# An antibody Fv against a RelE/ParE family toxin

The target was a type II toxin-antitoxin system RelE/ParE family toxin from Gammaproteobacteria, possibly a single domain of it.

Target sequence: MSETERNVVWMGDSLSVLQSFPKPVRVDLGSDLRRLQIGEKPLDSKPIKTVGPGVRELRARDRNNQFRTMYVAKKGAEIVVLHCFIKKSRTTAKIDINTAKERLKAFDRH

Starting Fv: VH: EVQLVESGGGLVQPDGSLRLSCAVSGYSEKDLRSLNWIRQTPGKGLEWVASVLVGSIKSYNPSVKGRITISRDGSKNTFYLQMNSLRAEDTAVYYCAKGPNNYIDIDMAVWGQGTLVTVSS VL: DIQLTQSPSSLSASVGDRVTITCRASKSIDILVVNLLNWYQQKPGRAPKLLIYAADDLQSGVPSRFSGSGSGTDFTLTISSLQPEDFATYYCQQLYIGLPTFGQGTKVEIK

Co-folded model of the target and the binder:
């Protein structure tokens, strides 16, 4: 059977933001996105229930910053990347939560 | 200064078993994100064998599936490669190699000196 | 899975020459935001030594005459001015998730 990979759908500026991260961070986040595409579990993730059901974040860091990619896996076909950002404090900022919420709603509307 | 030292190689008969060790020094356990076993033969070059990632997730080359197990001594910085049902094609120099401290999937930056495994009747 | 083919399999060169080695992947190894392709140097009786990681980043302690480039399926290692200590075998390696694979090697010999 030919490998059927899940597609990655990038909402808003999420791709360009991820591309702006330091290269070692892009390696870690990109590798976990690739794991999601081939049906494997990411190595470093957690649920983000405040954004919506099934929403999770991938995590990476360098010496100075913590980096996040919020996503949701849709049934069978798509990995929807909602928001990429640098986490400024121990709690996720409301603007980042709201950005992900709005993009999830936009995706669900088509 | 991180150092890796392999041991446990030697001559073994077909269908025999051998356990290789990789001792890691100059490194704290919390910073060990990956440990890899790679083998090399004169004719086939370099071949990845097995990895342990983030301390516990294990993956294996399909060519050694069911015959090779990677493990770790949790009280020591020593990793093991248990090799069973050995075949002539398993003859190789076996290396262990480690990636950078903070990154899981970047490369094999530090290598041991290798240990020779010879499978012959 | 992903096969890596290096060209040439061997070459002869003189000190001071510019040397270029290519690595071609059987399918793209581009993870949207990074290429996980490494280059190693190996001398007889020794372990491989990492030179370049993630296609174009120079490993710490490696001389600047080494550089990497490429994306997708086609990658290049360049030695801008070959030195006596550079006579060795060079391997590319991909870290595309699942099964890391290595190229077959390129032997660089003194002319």
């Amino acid at each position: 059977m030919s490998e059927t990979e899940r597609n990655v759908v990038w909402m808003g500026d999420s791709l360009s933001v991820l591309q702006s991260f330091p290269k070692p961070v892009r390696v870690d986040l990109g590798s976990d996105l690739r794991r999601l595409q081939i049906g494997e579990k990411p190595l470093d993730s957690k649920p983000i229930k405040t954004v919506g059901p099934g929403v999770r974040e991938l995590r990476a860091r360098d010496r100075n910053n913590q980096f996040r990619t919020m996503y949701v896996a849709k049934k069978g076909a798509e990995i929807v990347v909602l928001h990429c950002f640098i986490k400024k404090s121990r709690t996720t900022a409301k603007i980042d939560i709201n950005t992900a919420k709005e993009r999830l709603k936009a995706f669900d509307r088509h | 200064e991180v150092q890796l030292v392999e041991s446990g190689g030697g001559l073994v008969q077909p269908d025999g078993s051998l356990r290789l060790s990789c001792a890691v020094s100059g490194y704290s356990e919390k910073d060990l994100r990956s440990l890899n076993w790679i083998r090399q033969t004169p004719g086939k070059g370099l071949e990845w064998v097995a990895s342990v990632l983030v301390g516990s997730i294990k993956s294996y080359n399909p060519s050694v599936k069911g015959r090779i197990t990677i493990s770790r001594d949790g009280s020591k910085n020593t990793f093991y490669l248990q090799m069973n049902s050995l075949r002539a094609e398993d003859t190789a120099v076996y290396y262990c190699a480690k990636g950078p401290n903070n990154y899981i999937d970047i490369d094999m930056a530090v290598w041991g000196q290798g240990t020779l495994v010879t499978v012959s009747s | 899975d992903i096969q890596l083919t290096q060209s040439p399999s061997s070459l002869s060169a003189s000190v001071g020459d510019r040397v270029t080695i290519t690595c071609r992947a059987s399918k793209s190894i581009d993870i949207l935001v990074v290429n996980l392709l490494n280059w190693y140097q190996q001398k007889p009786g020794r372990a491989p030594k990492l030179l370049i990681y993630a296609a174009d980043d120079l490993q710490s302690g490696v001389p600047s005459r080494f550089s990497g480039s490429g994306s997708g399926t086609d990658f290049t290692l360049t030695i801008s001015s070959l030195q006596p200590e550079d006579f060795a075998t060079y391997y590319c390696q991909q870290l595309y998730i699942g099964l890391p694979t290595f190229g077959q090697g390129t032997k660089v010999e003194i002319k």

The site centered on a helical stretch from Lys23 to Ile38, with Trp10, Leu18 and Leu43 nearby. Heavy- and light-chain residues carry the prefixes H: and L:, and target residues carry none. Numbering runs sequentially along each chain. All structures and outcomes here are model predictions, untested by experiment.

## CDR-H3 and its neighbors

The first mutant, H:Y103N, replaced a ring that rested on Pro24. It scored about level with the starting design, which remained the running best. The asparagine only grazed Asp28 and Arg61, the pose shifted, and L:Val33 lost its hold on Arg26. The ring appeared dispensable.

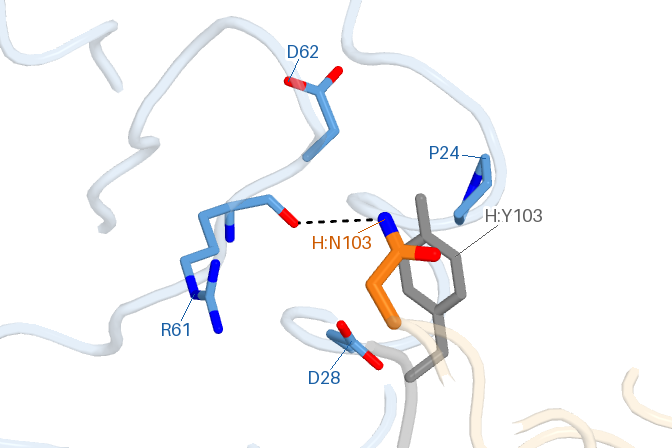
H:Y103N near Pro24, Asp28 and Arg61, with the old side chain in gray, the new one in orange and target residues in blue. In every panel, a dashed line is a polar contact in that particular model; the text counts only contacts that most of the models share.

Next, H:Y103W came with L:I31H, L:V33Q and L:I97D. Besides the Pro24 contact, the old residues supplied packing on Gly30 (L:Ile31), Leu18 and Arg26 (L:Val33), and Ser31, Arg34, Arg35 and Ile38 (L:Ile97). The calculation disfavored the set and found no reliable pose. Making three aliphatic contact residues polar may have cost too much packing.

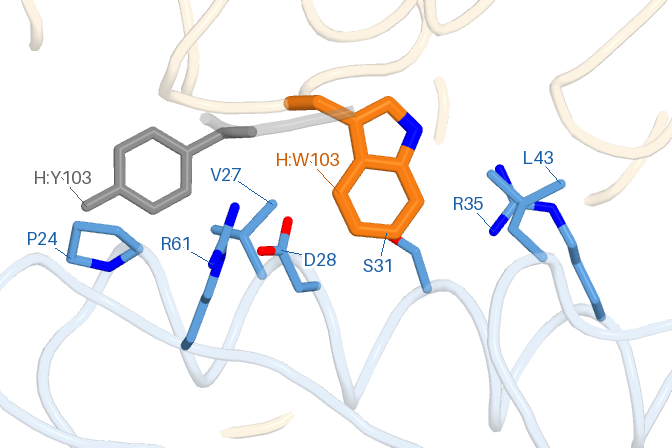
H:Y103W near Pro24, Val27 and Asp28.

Another mutant combined H:L53V, H:Y103S, L:A54Y and L:I97R, at positions that touched Leu43, Pro24, Lys23 and the Arg34 region, respectively. It scored below the running best, and its placement was uncertain. An arginine beside Arg34 and Arg35 could have been repelled, though that substitution was not isolated.

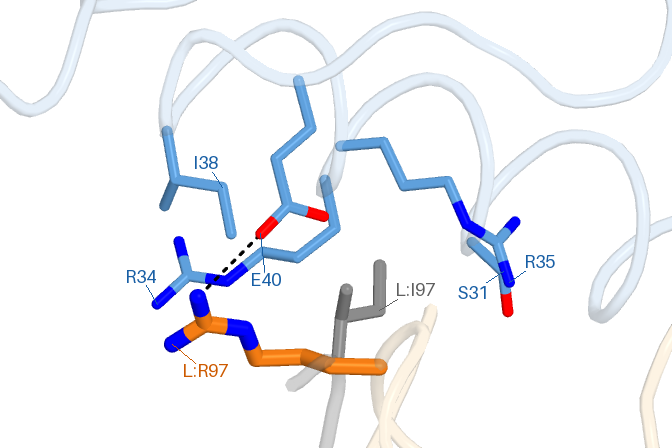
L:I97R near Arg34, Arg35 and Ile38.

## Around Lys23 and Asp28

L:D57Y removed an aspartate that lay against Lys23 and formed a salt bridge with it. The predicted effect was negative, with no dependable pose. Either the lost charge or the added bulk could have been responsible.

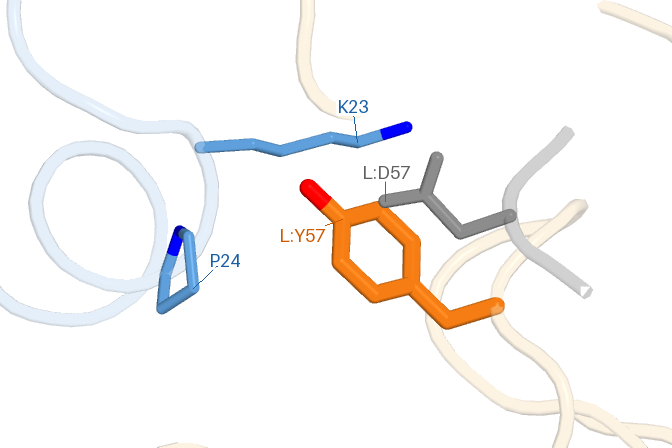
L:D57Y beside Lys23 and Pro24.

H:N102R, H:Y103S, H:D105S and L:L36V were then made together. H:Asn102 had brushed Asp28, H:Tyr103 had touched Pro24, and L:Leu36 had touched Val27. H:Asp105 had packed on Ser31 and paired with Arg35, but sat close to the like-charged Asp28. The calculation favored this mutant, and it became the running best. Both serines hydrogen-bonded to Asp28, L:Val36 kept the Val27 contact, and H:Arg102 lay loosely by Arg61 and Asp62. Offering hydroxyl donors to Asp28 in place of a repelling carboxylate plausibly outweighed the lost salt bridge, though the four substitutions shared the credit.

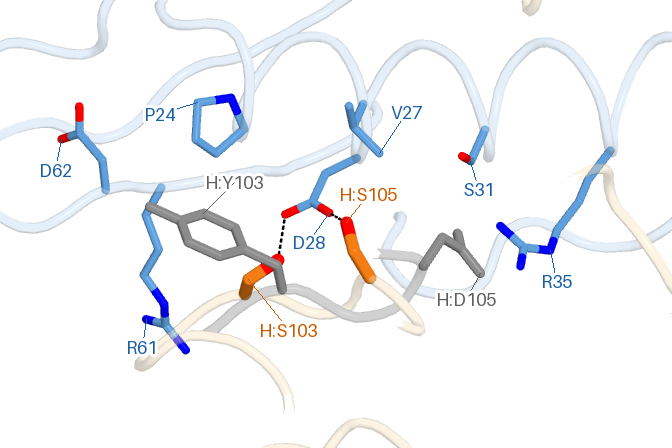
H:Y103S and H:D105S near Asp28, Ser31 and Arg35.

On this new background, L:D57S again removed the salt bridge to Lys23. The predicted effect was roughly neutral, and the running best stayed. Serine scarcely reached the lysine, so the charge pair seemed optional, and bulk became the likelier problem with tyrosine.

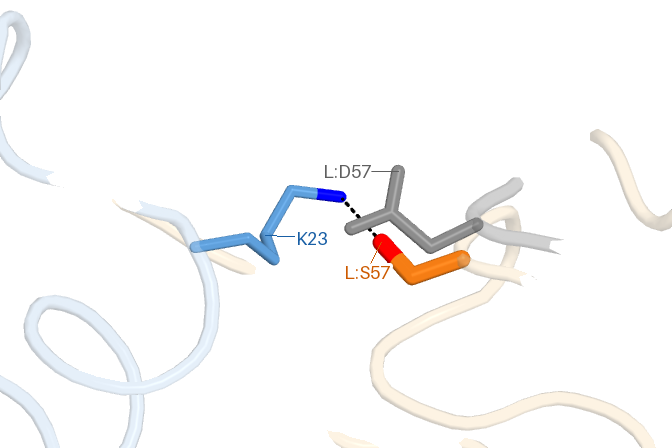
L:D57S beside Lys23.

## The Arg34 and Leu43 flanks

H:R33H, H:I57L, L:D57Q and L:Y96L altered residues spread across the interface. H:Arg33 had been near the like-charged Arg61, H:Ile57 on Leu43 and L:Asp57 on Lys23, while L:Tyr96 had packed against and hydrogen-bonded to Arg34. The mutant scored far below the running best. No trustworthy pose emerged, so contacts could not explain the drop.

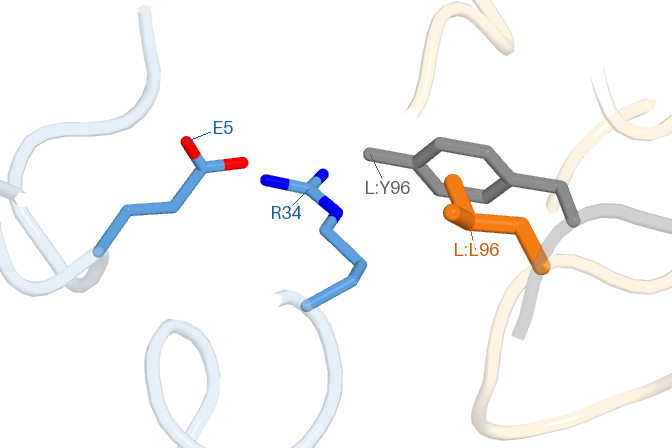
L:Y96L near Arg34 and Glu5.

The next mutant carried H:R33K, H:I104V, L:Y96A and L:I97G. Of the old residues, H:Arg33 faced Arg61, H:Ile104 lay across Asp28 and Leu43, and the light-chain pair covered Ser31, Arg34 and Arg35. It was disfavored by the calculation. Lysine preserved the charge conflict, valine no longer reached Leu43, alanine held Arg34 only by a backbone hydrogen bond, and glycine merely brushed Ile38. Thinner packing on both flanks was the likely cost.

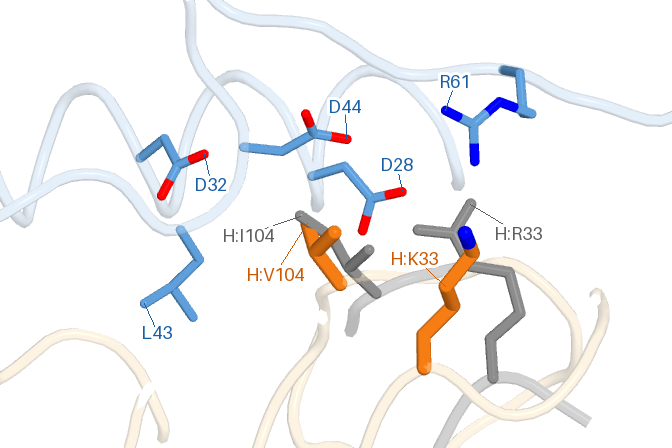
H:I104V and H:R33K near Asp28, Leu43 and Arg61.

H:I104A and L:Y96A, which trimmed the side chains on Asp28, Leu43 and Arg34, were next combined with L:L32V and L:A54F. L:Leu32 had touched Trp10 and Leu33, and L:Ala54 had met Lys23. The result was about even with the running best and was not kept. Both new alanines lost most or all of their contact, but L:Val32 settled against Leu18, Gln19 and Arg26, and L:Phe54 spread over Lys23, Pro24 and Val27. These gains may have offset the losses.

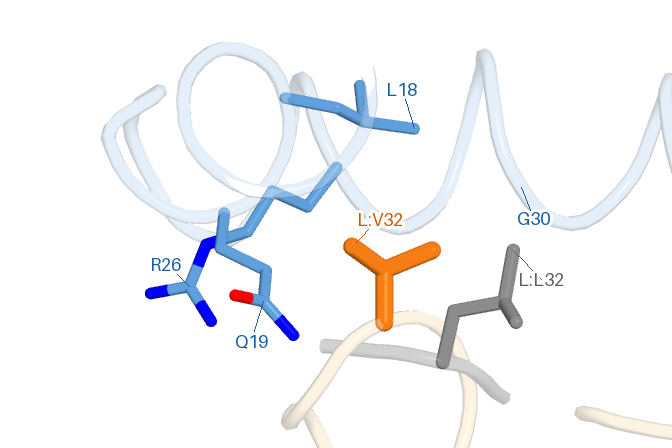
L:L32V near Leu18, Gln19 and Arg26, with the old binder laid onto the new pose.

Then came H:V54N, H:I57T, H:N101T and L:I97V. H:Val54 and H:Asn101 had made no stable contact, H:Ile57 had touched Leu43, and L:Ile97 had rested on Ser31, Arg34 and Arg35. The predicted effect was strongly positive, and all four were carried forward. H:Asn54 hydrogen-bonded to the Leu43 backbone and packed on Leu43 and Asp44, while H:Thr101 reached Arg63. H:Thr57 and L:Val97 kept their predecessors' contacts, and H:Pro100 met Pro24. Engaging idle positions while preserving existing packing probably helped, although no substitution was tested alone.

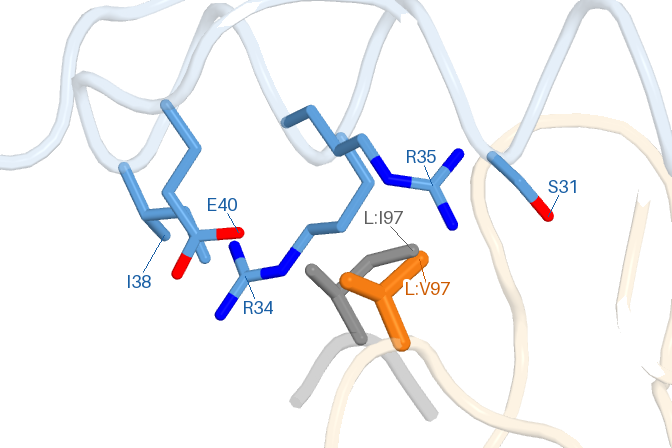
L:I97V near Ser31, Arg34 and Arg35.

## H:Ile104 and the surrounding loops

H:I104S was tried with H:D107G, L:L32G and L:D57E. H:Ile104 had packed on Asp28 and Leu43, L:Leu32 on Trp10 and Leu33, and L:Asp57 on Lys23; H:Asp107 had no lasting partner. The calculation strongly disfavored the combination. The pose moved, serine kept only the backbone hydrogen bond to Asp28, and L:Gly32 just grazed Gln19. A salt bridge from L:Glu57 to Lys23 apparently could not make up for the missing hydrophobic side chains.

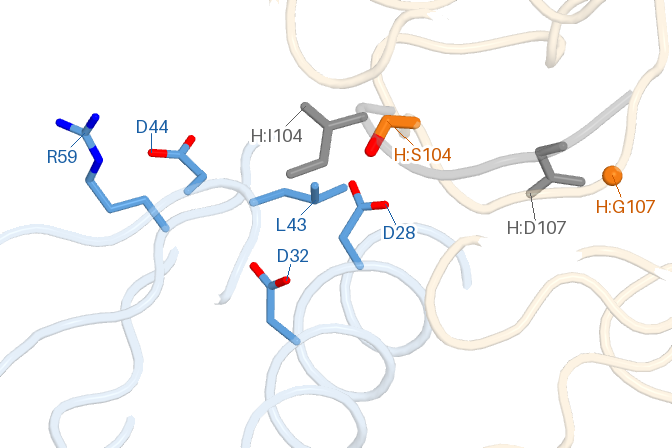
H:I104S and H:D107G near Asp28, Leu43 and Arg59.

H:I104S appeared again with H:E29V, H:T101N and L:V34A. Apart from the isoleucine's contacts, H:Thr101 had touched Arg63 and L:Val34 had packed on Arg26 and Val27, while H:Glu29 had no steady contact. This mutant fell far below the running best. Serine again retained only its backbone bond, H:Asn101 left Arg63, alanine hardly reached Val27, and H:Arg102 lost its packing. Both serine mutants suggested a role for bulk at H:104, but other losses accompanied each, and alanine had been tolerated in a different combination.

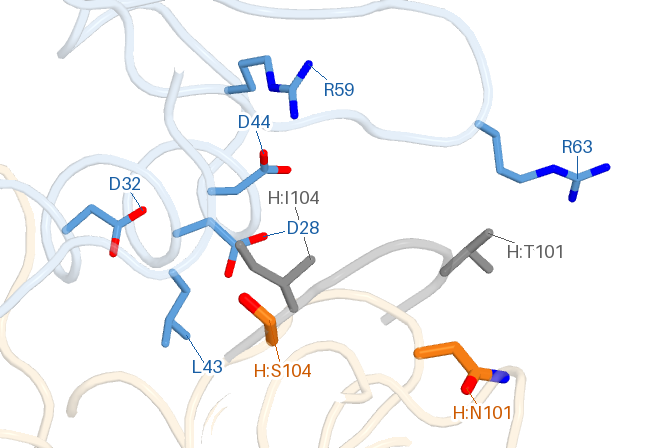
H:I104S and H:T101N near Asp28, Leu43 and Arg63.

## CDR-L2 and CDR-L1

L:D57E was then made alone, lengthening an aspartate that by now touched Lys23 without a salt bridge. Its predicted effect was negative. Glutamate did form the bridge, but H:Pro100 left Pro24 and H:Asn54 lost its packing on Leu43. The longer side chain may have disturbed the fit elsewhere.

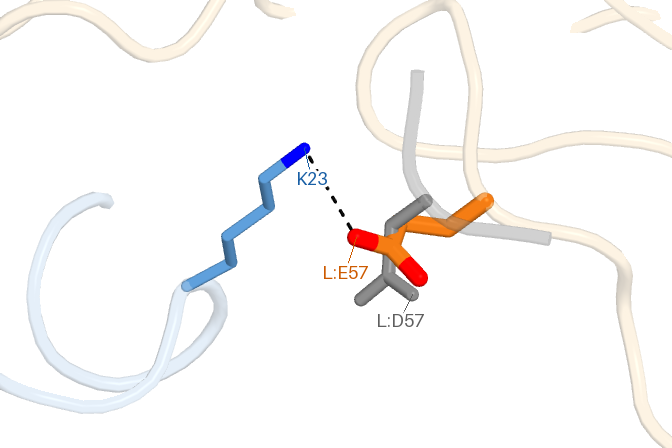
L:D57E beside Lys23.

L:I29V shortened a CDR-L1 residue with no stable target contact. The mutant scored above the running best and replaced it. Valine made no steady contact either, but L:Leu32 gained one with Gln37. A subtle adjustment of the loop was possible, though the contacts offered little explanation.

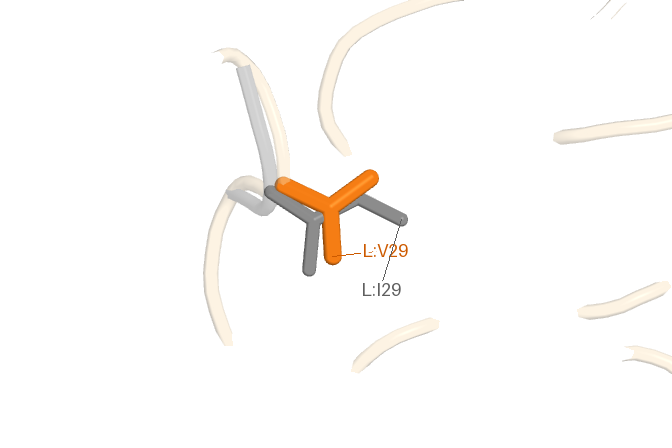
L:I29V, with no target residue close enough to be drawn.

With L:Val29 in place, L:D57E once more replaced the aspartate resting on Lys23. The calculation disfavored it. Glutamate packed on the lysine and paired with it, yet H:Pro100 again lost Pro24, and the framework residue L:Tyr53 lost Lys23 and Val27. Taken with the serine and tyrosine results, this suggested that short length mattered more here than charge.

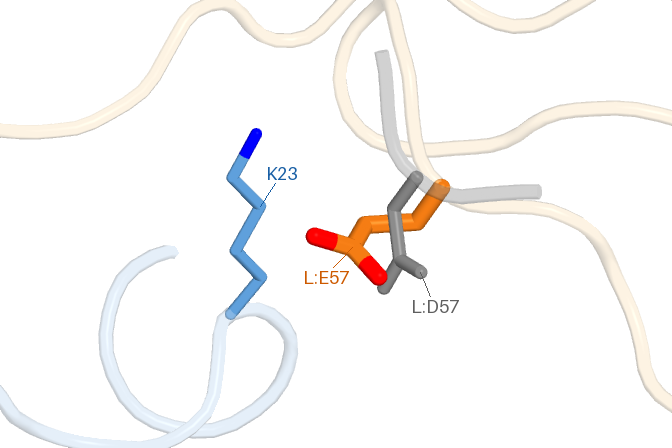
L:D57E next to Lys23.

## The whole interface

The best design overall was the L:I29V mutant, which also carried H:V54N, H:I57T, H:N101T, H:N102R, H:Y103S, H:D105S, L:L36V and L:I97V. It scored far above the start, and its interface was predicted with confidence.

Final Fv: VH: EVQLVESGGGLVQPDGSLRLSCAVSGYSEKDLRSLNWIRQTPGKGLEWVASVLNGSTKSYNPSVKGRITISRDGSKNTFYLQMNSLRAEDTAVYYCAKGPTRSISIDMAVWGQGTLVTVSS VL: DIQLTQSPSSLSASVGDRVTITCRASKSVDILVVNVLNWYQQKPGRAPKLLIYAADDLQSGVPSRFSGSGSGTDFTLTISSLQPEDFATYYCQQLYVGLPTFGQGTKVEIK

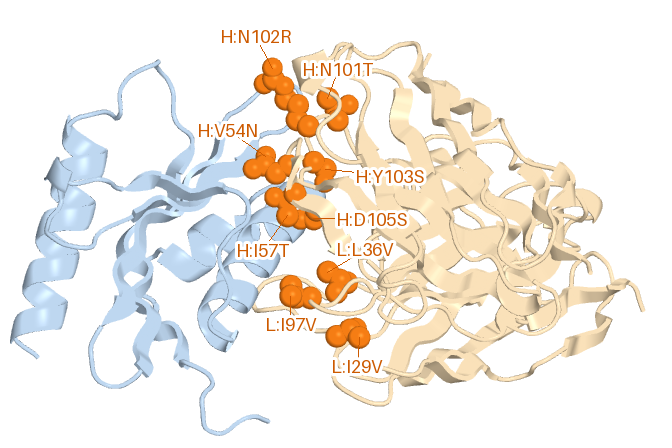
The final complex, with the target in pale blue, the binder in pale orange and side chains that differ from the start as orange spheres.

The predictions favored small hydrogen-bond donors facing Asp28, as with the serines at H:103 and H:105. Around Leu43, they favored packing from H:Leu53, H:Thr57 and H:Ile104, with H:Asn54 bonding to the target backbone. Along the helix and toward Trp10, the preferred design kept aliphatic side chains at L:31 to L:34, L:36 and L:97, with L:Tyr96 on Arg34. Lys23 was held by L:Tyr53, the backbone of L:Ala54 and a salt bridge from L:Asp56, while L:57 did best with a short side chain.

The predictions argued against tyrosine or glutamate at L:57. Less directly, since the evidence came from combined substitutions, they also argued against an acid beside Asp28, charge or glycine at L:97, and stripping hydrophobic contacts without adding packing elsewhere.